A phenylalanine on a helix of the target, a putative endonuclease from Bacteroidota, offered an aromatic ring amid largely charged and polar neighbors. The starting nanobody lay across this ring and reached a nearby strand.

Target sequence: MACYFYILRSARLDKFYVGHTCEDLEERIRKHLSNHSGFTAKSKDWELVYHEEFSDKGAAYFRERTVKAWKSKKKINDLINSIG

Starting nanobody: EVQLVESGGGVVQPGGSLRLSCAASGFTLSRYYMYWYRQAAGIERELIASITNLGDTAYVDSVKGRFTISRDNSENTMYLQMNSLRAEDTGLYYCAKATQRRDSRGRVRITIDYWGQGTLVTVSS

In silico complex, binder last:
Amino acid sequence: MACYFYILRSARLDKFYVGHTCEDLEERIRKHLSNHSGFTAKSKDWELVYHEEFSDKGAAYFRERTVKAWKSKKKINDLINSIG
Amino acid sequence: EVQLVESGGGVVQPGGSLRLSCAASGFTLSRYYMYWYRQAAGIERELIASITNLGDTAYVDSVKGRFTISRDNSENTMYLQMNSLRAEDTGLYYCAKATQRRDSRGRVRITIDYWGQGTLVTVSS
Repeated sequence: MACYFYILRSARLDKFYVGHTCEDLEERIRKHLSNHSGFTAKSKDWELVYHEEFSDKGAAYFRERTVKAWKSKKKINDLINSIG
Repeated sequence: EVQLVESGGGVVQPGGSLRLSCAASGFTLSRYYMYWYRQAAGIERELIASITNLGDTAYVDSVKGRFTISRDNSENTMYLQMNSLRAEDTGLYYCAKATQRRDSRGRVRITIDYWGQGTLVTVSS
């Protein structure tokens, strides 16, 4: 079973959303874009900018918690751009 | 050859402390995501703590504030300091190594590829 840590970006809001899921990632993003409430309902331009696949749900969740705790757009940008 | 060898388990009274070690050979421990899991009898293995290659740590809620994961890069060893132990902490404790693979599109896959044999922790009065 594949699980994901993922980051969405809204250029309009200049914000990131950090989450995890063990659903199909495209389905999860579609759900965010169809939401009428909550953080991601504030814009319709959310797009997936980064993800990591994990074989363990706990590991994906731990990654989400770690990155949320950064509270740093700079560190999130560094992670997204770490490809090289 | 990659090996992970846990030690430091034993019998302790409730409220006591233990320090587990996970000695790594065949790879540089600090370059990988490392995990502690535990398994109580009749229950699936549970992830309880992690440390990333950048040193970020995370814990399951039931151990947060009581357990501390750390590493000593000069000894190529990861630790789990367990304080305020409870009966429900009883189980086999495993360390695990994950490998980060990056594909040509920059996507990252994190796969656990090696496990230790486990060290037994028993918390009883």

All structures and binding outcomes described here were computed, and none was measured. Residues are numbered sequentially along each chain, not by an antibody scheme.

The ring, target F62, met binder L47, S50 and A58. Along the same helix, binder Y33 hydrogen-bonded to target R63, and binder D61 formed a salt bridge with target R65. In CDR3, binder V108 and I110 paired their backbones with that of target E53. Each mutant was made from, and compared with, the best design so far, called the reference.

## Mutant 1

V108→Q + I110→V altered the CDR3 residues that rested on target E52 and F54, respectively. Predicted affinity decreased, and the starting design remained the reference. No reliable binding geometry emerged, and this mutant alone could not show which replacement was responsible.

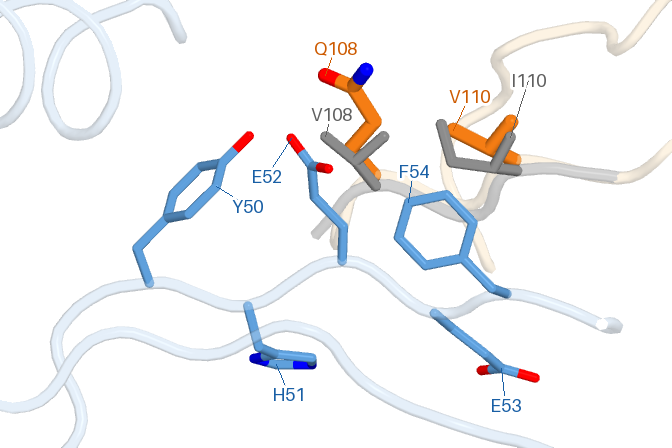
V108→Q + I110→V overlaid on the reference pose, with old side chains in gray, new ones in orange and target Y50 to F54 in blue. Here and below, any dashes link polar atoms that lie close in one sampled model; the description keeps to bonds found in a majority of the models.

## Mutant 2

Y35→V + S50→Y removed a CDR1 ring from beside target A59 and added one in CDR2, where serine had touched target F62. The pair was predicted to destabilize the complex greatly and was dropped. The binder could not be placed with confidence; a cavity at one position or crowding at the other may have been the cause.

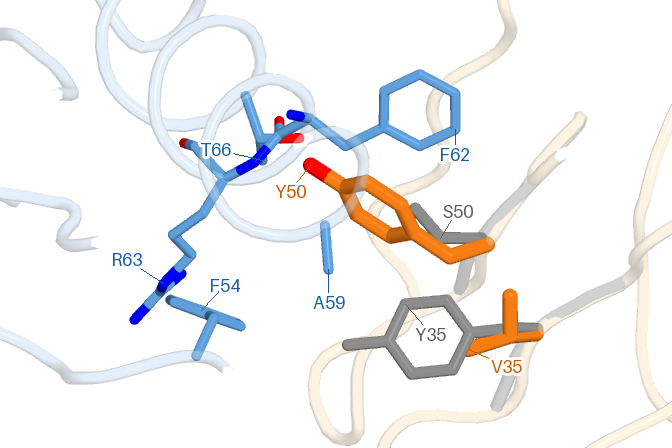
Y35→V + S50→Y overlaid on the reference pose, near target A59, F62 and R63.

## Mutant 3

I110→D put a carboxylate where isoleucine had lain against target F54. Predicted affinity was essentially unchanged, and the reference stood. Aspartate kept both the F54 contact and the backbone hydrogen bond to target E53, suggesting that much of this position's contribution came from its main chain.

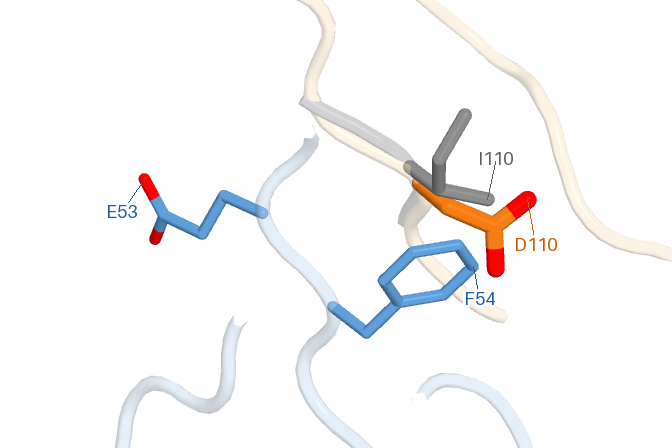
I110→D beside target E53 and F54.

## Mutant 4

Y35→L exchanged the ring on target A59 for a branched aliphatic group. This single replacement decreased predicted affinity and was not kept. With no dependable pose, the reason was uncertain, but hydrophobicity alone apparently could not substitute for tyrosine's reach, flat shape or hydroxyl.

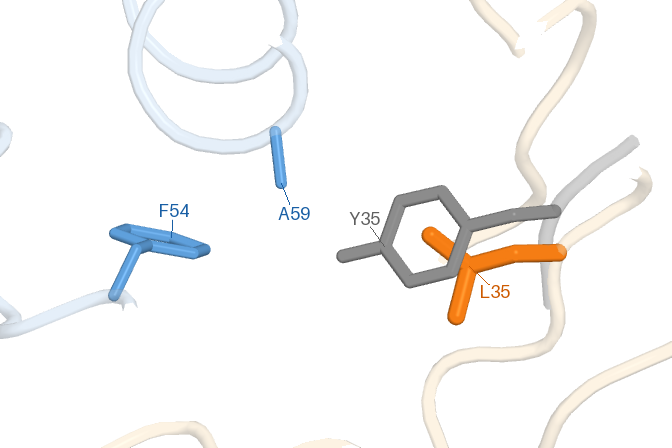
Y35→L beside target F54 and A59.

## Mutant 5

S50→T + I110→M added a methyl group next to target F62 and lengthened the side chain on target F54. Together they were predicted to destabilize the complex, so neither was retained. The binding mode was unresolved, leaving open whether branching in CDR2 or extra length in CDR3 fitted poorly.

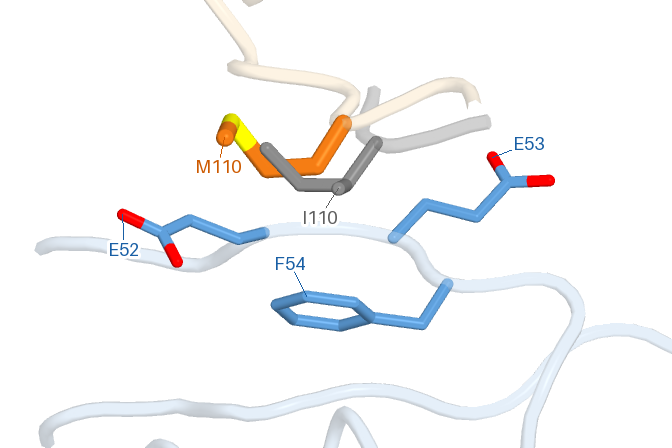
I110→M beside target E52, E53 and F54.

## Mutant 6

I110→V, now alone, shortened the side chain on target F54 by one carbon. Predicted affinity increased, and this mutant became the reference. Valine preserved the F54 contact and the backbone pairing with target E53. Elsewhere, hydrogen bonds appeared from binder Y33 to target E52 and from binder R102 to the backbone of target I83.

A compact, nonpolar side chain may have let the loops settle more favorably. The result also pointed to V108→Q as the likely liability in mutant 1.

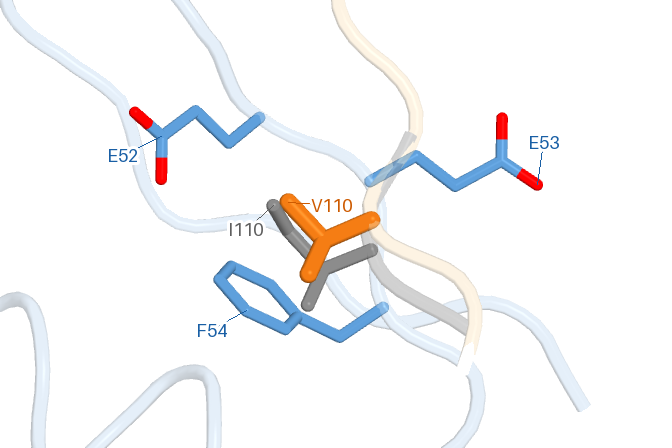
I110→V beside target E52, E53 and F54.

## Mutant 7

T52→E + Q100→R + V108→I spanned CDR2 and CDR3. Binder T52 had only grazed target R63, Q100 had no stable partner, and V108 lay on target E52. The combination was predicted to stabilize the complex and was carried forward as the reference.

The new glutamate lay against target R63 and T66 and formed a salt bridge with R63. Binder R100 hydrogen-bonded to target Y50 and paired with the charge of target E52, although it also approached the positive R63. I108 kept valine's contacts, while binder Y33 lost its bond to target E52. Charge complementarity plausibly explained the gain, but no replacement was tested alone.

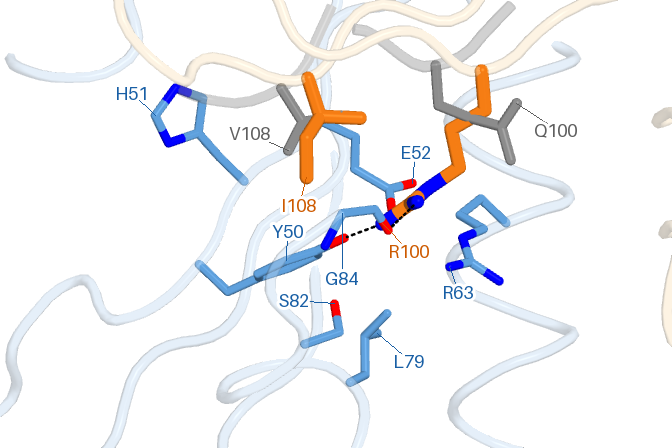
Q100→R + V108→I among target Y50, H51, E52 and R63.

## Mutant 8

Y33→I + E52→D + V110→L changed a ring now only brushing target R63, the glutamate paired with that arginine, and the valine on target F54. Predicted affinity decreased sharply, and the reference was retained. No trustworthy pose remained from which to apportion the loss.

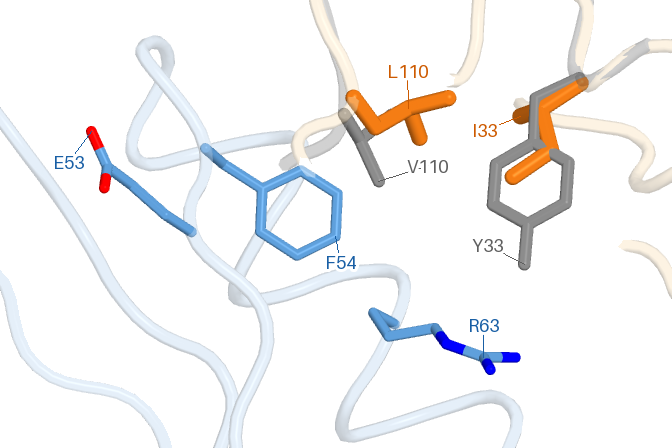
Y33→I + V110→L overlaid on the reference pose, near target E53, F54 and R63.

## Mutant 9

In R102→S + V110→T, the arginine had hydrogen-bonded to the backbone of target I83, and the valine had touched target F54. A large destabilization was predicted, and both replacements were discarded.

The binder shifted. S102 found no lasting partner, while T110 left F54 for target E52, hydrogen-bonding to target Y50 and to the backbones of H51 and E53. Binder D56 and R100 lost their bonds to target W70 and Y50, and binder Y37 lost its packing on target D56. The new strand contacts apparently did not repay these losses.

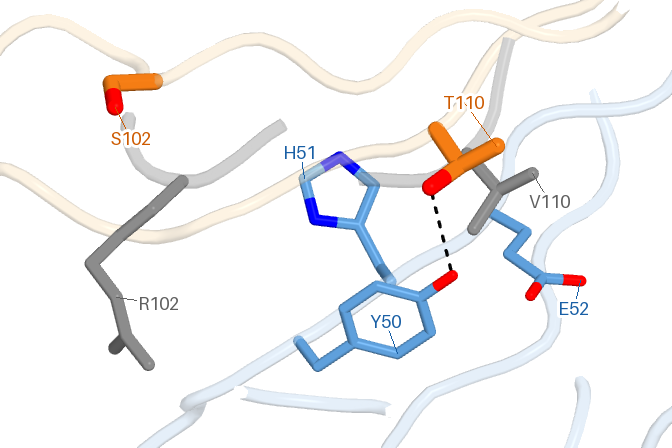
R102→S + V110→T near target Y50, H51 and E52, with the reference overlaid on the new pose.

## Mutant 10

E52→I + R100→K + V110→L replaced the binder's salt-bridge partners for target R63 and E52, along with the valine on target F54. Predicted affinity decreased steeply, leaving the reference in place.

In a shifted pose, binder I52 had no steady contact, K100 turned toward target L79, S82 and G84, and L110 lay on target E52 instead of F54. Packing was gained at target L48 but lost at target D56, G58 and T66. The salt bridges may have helped hold the original alignment, though the larger leucine could also have disturbed it.

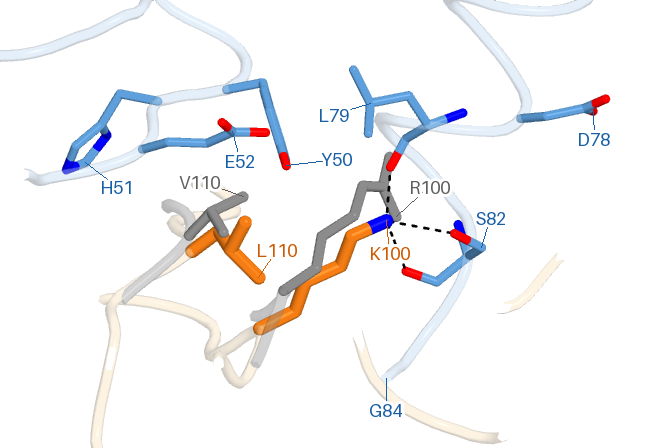
R100→K + V110→L near target Y50, E52, L79 and S82, with the reference overlaid on the new pose.

## Mutant 11

Y35→V + E52→S + R100→Q shrank a ring lightly touching target F54 and A59 and neutralized the partners of target R63 and E52. The set was predicted to destabilize the complex severely and was not adopted. Its geometry was uncertain, but neutral side chains could not have kept the salt bridges, and losing Y35 had already been unfavorable alone.

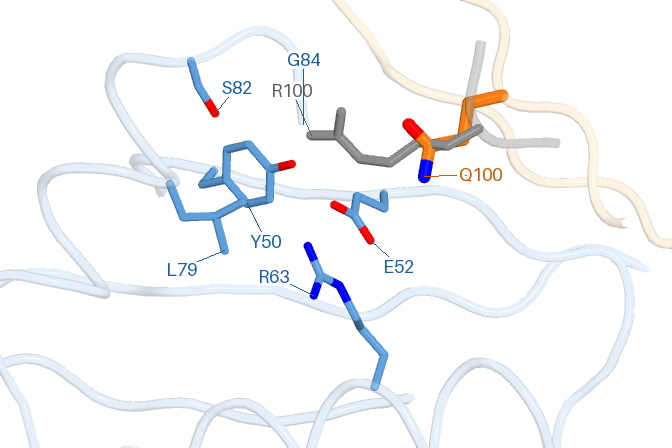
R100→Q among target Y50, E52, R63 and S82.

## Mutant 12

D56→T + A58→P + R107→P changed an aspartate contacting target T66 and W70, an alanine on target F62, and an arginine skimming target H51. Predicted affinity held about level, and the reference stayed.

Binder T56 made a backbone hydrogen bond to target T66 and touched target A69, P58 remained on F62, and P107 made only glancing contact. Binder Y33 regained its bond to target E52, while losses included the salt bridge from binder D61 to target R65. Gains and losses may have cancelled.

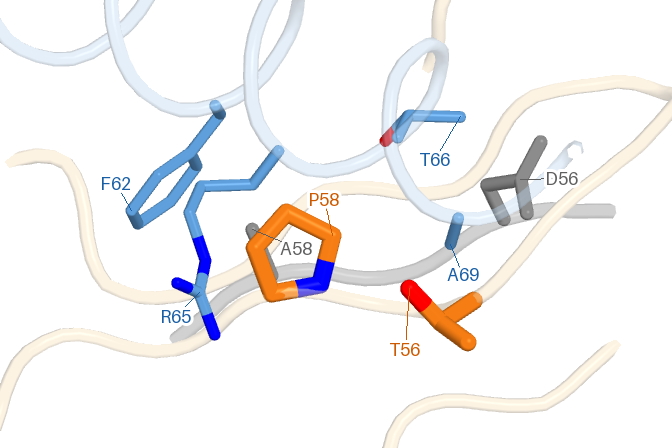
D56→T + A58→P near target F62, R65, T66 and A69, with the reference overlaid on the new pose.

## Mutant 13

Y33→F + I108→V removed the hydroxyl from the ring grazing target R63 and restored valine against target E52. Predicted affinity increased, making this the new reference. F33 now packed against R63, and V108 kept the strand contacts. Without its hydroxyl, the ring may have sat better along the arginine, although a contribution from the smaller residue at 108 could not be excluded.

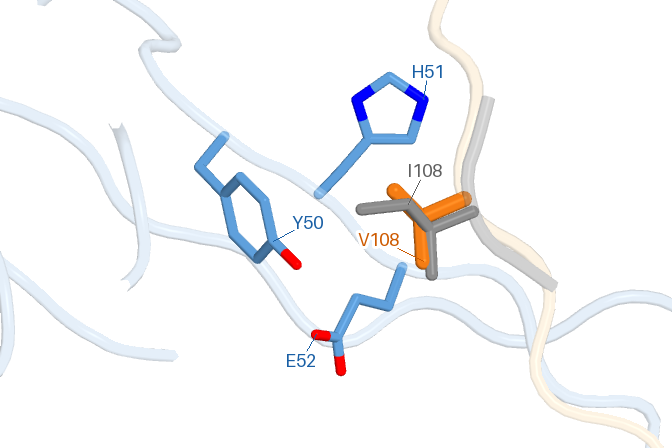
I108→V beside target Y50, H51 and E52.

## Mutant 14

S50→K + V108→A put a long cation where serine had lightly touched target F62 and trimmed the side chain on target E52. A large decrease in predicted affinity followed, and the mutant was set aside. No clear pose was found. Lysine may have crowded the ring or been repelled by the helix's arginines, and alanine may have supported the strand less well.

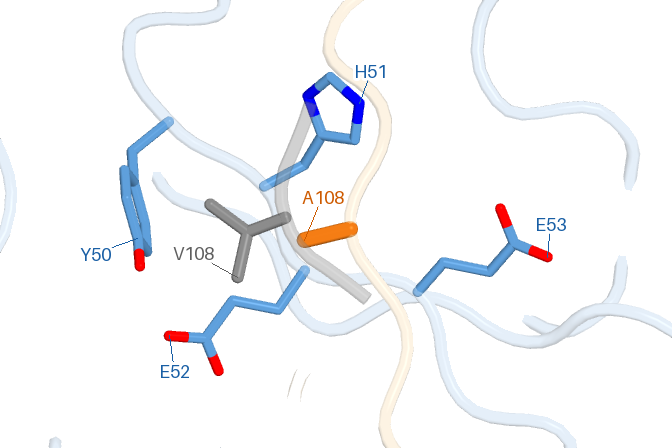
V108→A overlaid on the reference pose, near target Y50 to E53.

## Mutant 15

A58→N introduced an amide at a CDR2 position resting on target F62. The predicted stability of the complex scarcely moved, so alanine was kept. Asparagine stayed on the ring and hydrogen-bonded to target R65, T66 and the F62 backbone. Binder E52 also bonded to T66, but binder D61 lost its salt bridge with R65. That loss and the cost of desolvating an amide may have offset the new bonds.

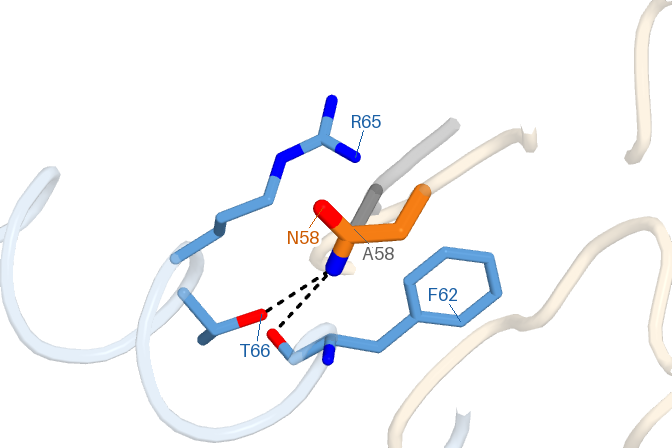
A58→N beside target F62, R65 and T66.

## Mutant 16

Y35→D + S50→G affected residues in marginal contact, the tyrosine with target F54 and A59 and the serine with target F62. The pair was predicted to destabilize the complex strongly and went no further. No pose could be assigned reliably. A carboxylate would probably suit this nonpolar patch poorly, and glycine may have loosened CDR2.

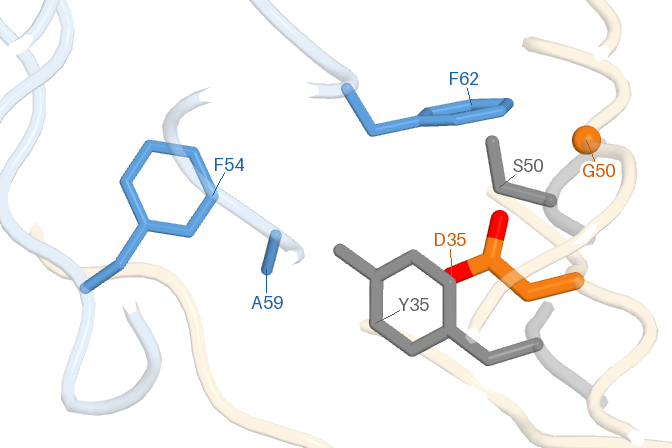
Y35→D + S50→G beside target F54, A59 and F62.

## Mutant 17

E52→D shortened the binder glutamate that lay on target R63 and T66 and formed a salt bridge with R63. Predicted affinity remained much the same, and glutamate was retained. Aspartate gave up the packing but kept the bridge, while binder L54 met target W70 and binder R100 and V110 settled on target E52. Charge thus seemed to matter more than length, and this replacement alone was unlikely to explain mutant 8.

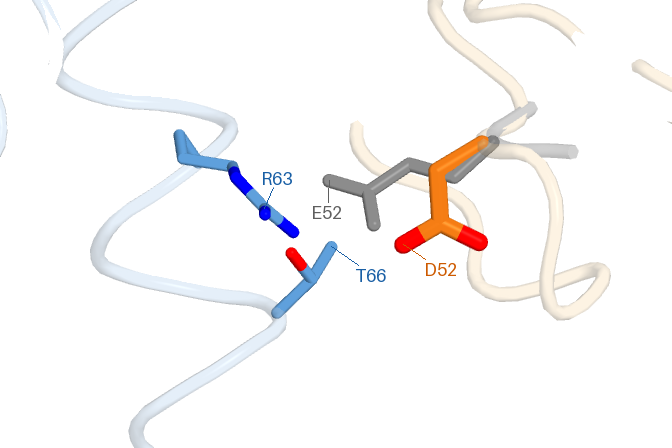
Binder E52→D beside target R63 and T66.

## Mutant 18

F33→L + Y35→E + V108→M replaced the ring on target R63, the ring near target F54 and A59, and the valine on target E52. Predicted affinity decreased greatly, and none was kept. Without a credible pose the causes could not be separated, though the result matched every other loss of Y35.

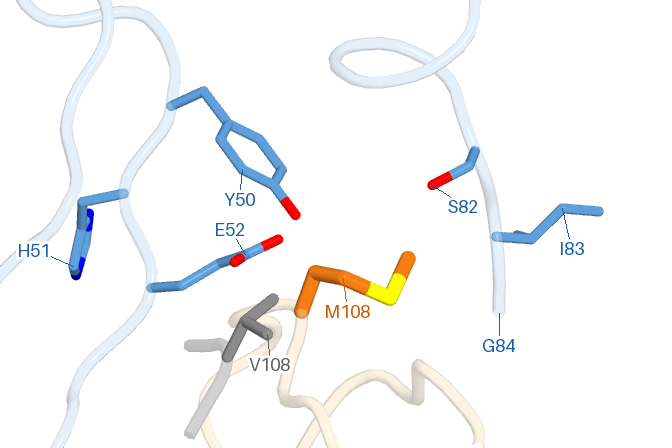
V108→M near target Y50, H51, E52 and I83.

## What the predictions favored

The best design was mutant 13, carrying Y33→F + T52→E + Q100→R + I110→V relative to the start. Its predicted affinity was far higher, and its interface was modelled with confidence.

Final nanobody: EVQLVESGGGVVQPGGSLRLSCAASGFTLSRYFMYWYRQAAGIERELIASIENLGDTAYVDSVKGRFTISRDNSENTMYLQMNSLRAEDTGLYYCAKATRRRDSRGRVRVTIDYWGQGTLVTVSS

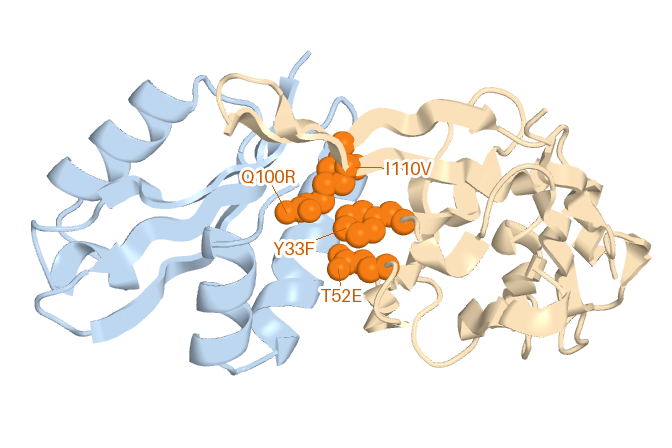
The final complex, with the target in pale blue, the binder in pale orange and the side chains that differ from the start as orange spheres.

Around target R63, the predictions favored phenylalanine at binder position 33 and an acid of either length at 52, with arginine at 100 reaching target Y50 and E52. Along the target strand, they favored valines at binder 108 and 110, their backbones paired with target E53 and binder R109 matching its charge. Binder L47, A58 and V60 surrounded target F62, while binder Y37, D56, D61 and R102 made polar contacts with target D56, W70, R65 and S82, respectively.

The predictions disfavored replacing binder Y35, despite its modest contacts. Changes at binder S50, nonaromatic residues at 33, neutral residues at 52, and glutamine, alanine or methionine at 108 also accompanied lower predicted affinity, though only ever in combinations. Extra hydrogen bonds at binder 58 brought no predicted gain, and mutants that shifted the pose and drew position 110 off target F54 were strongly disfavored.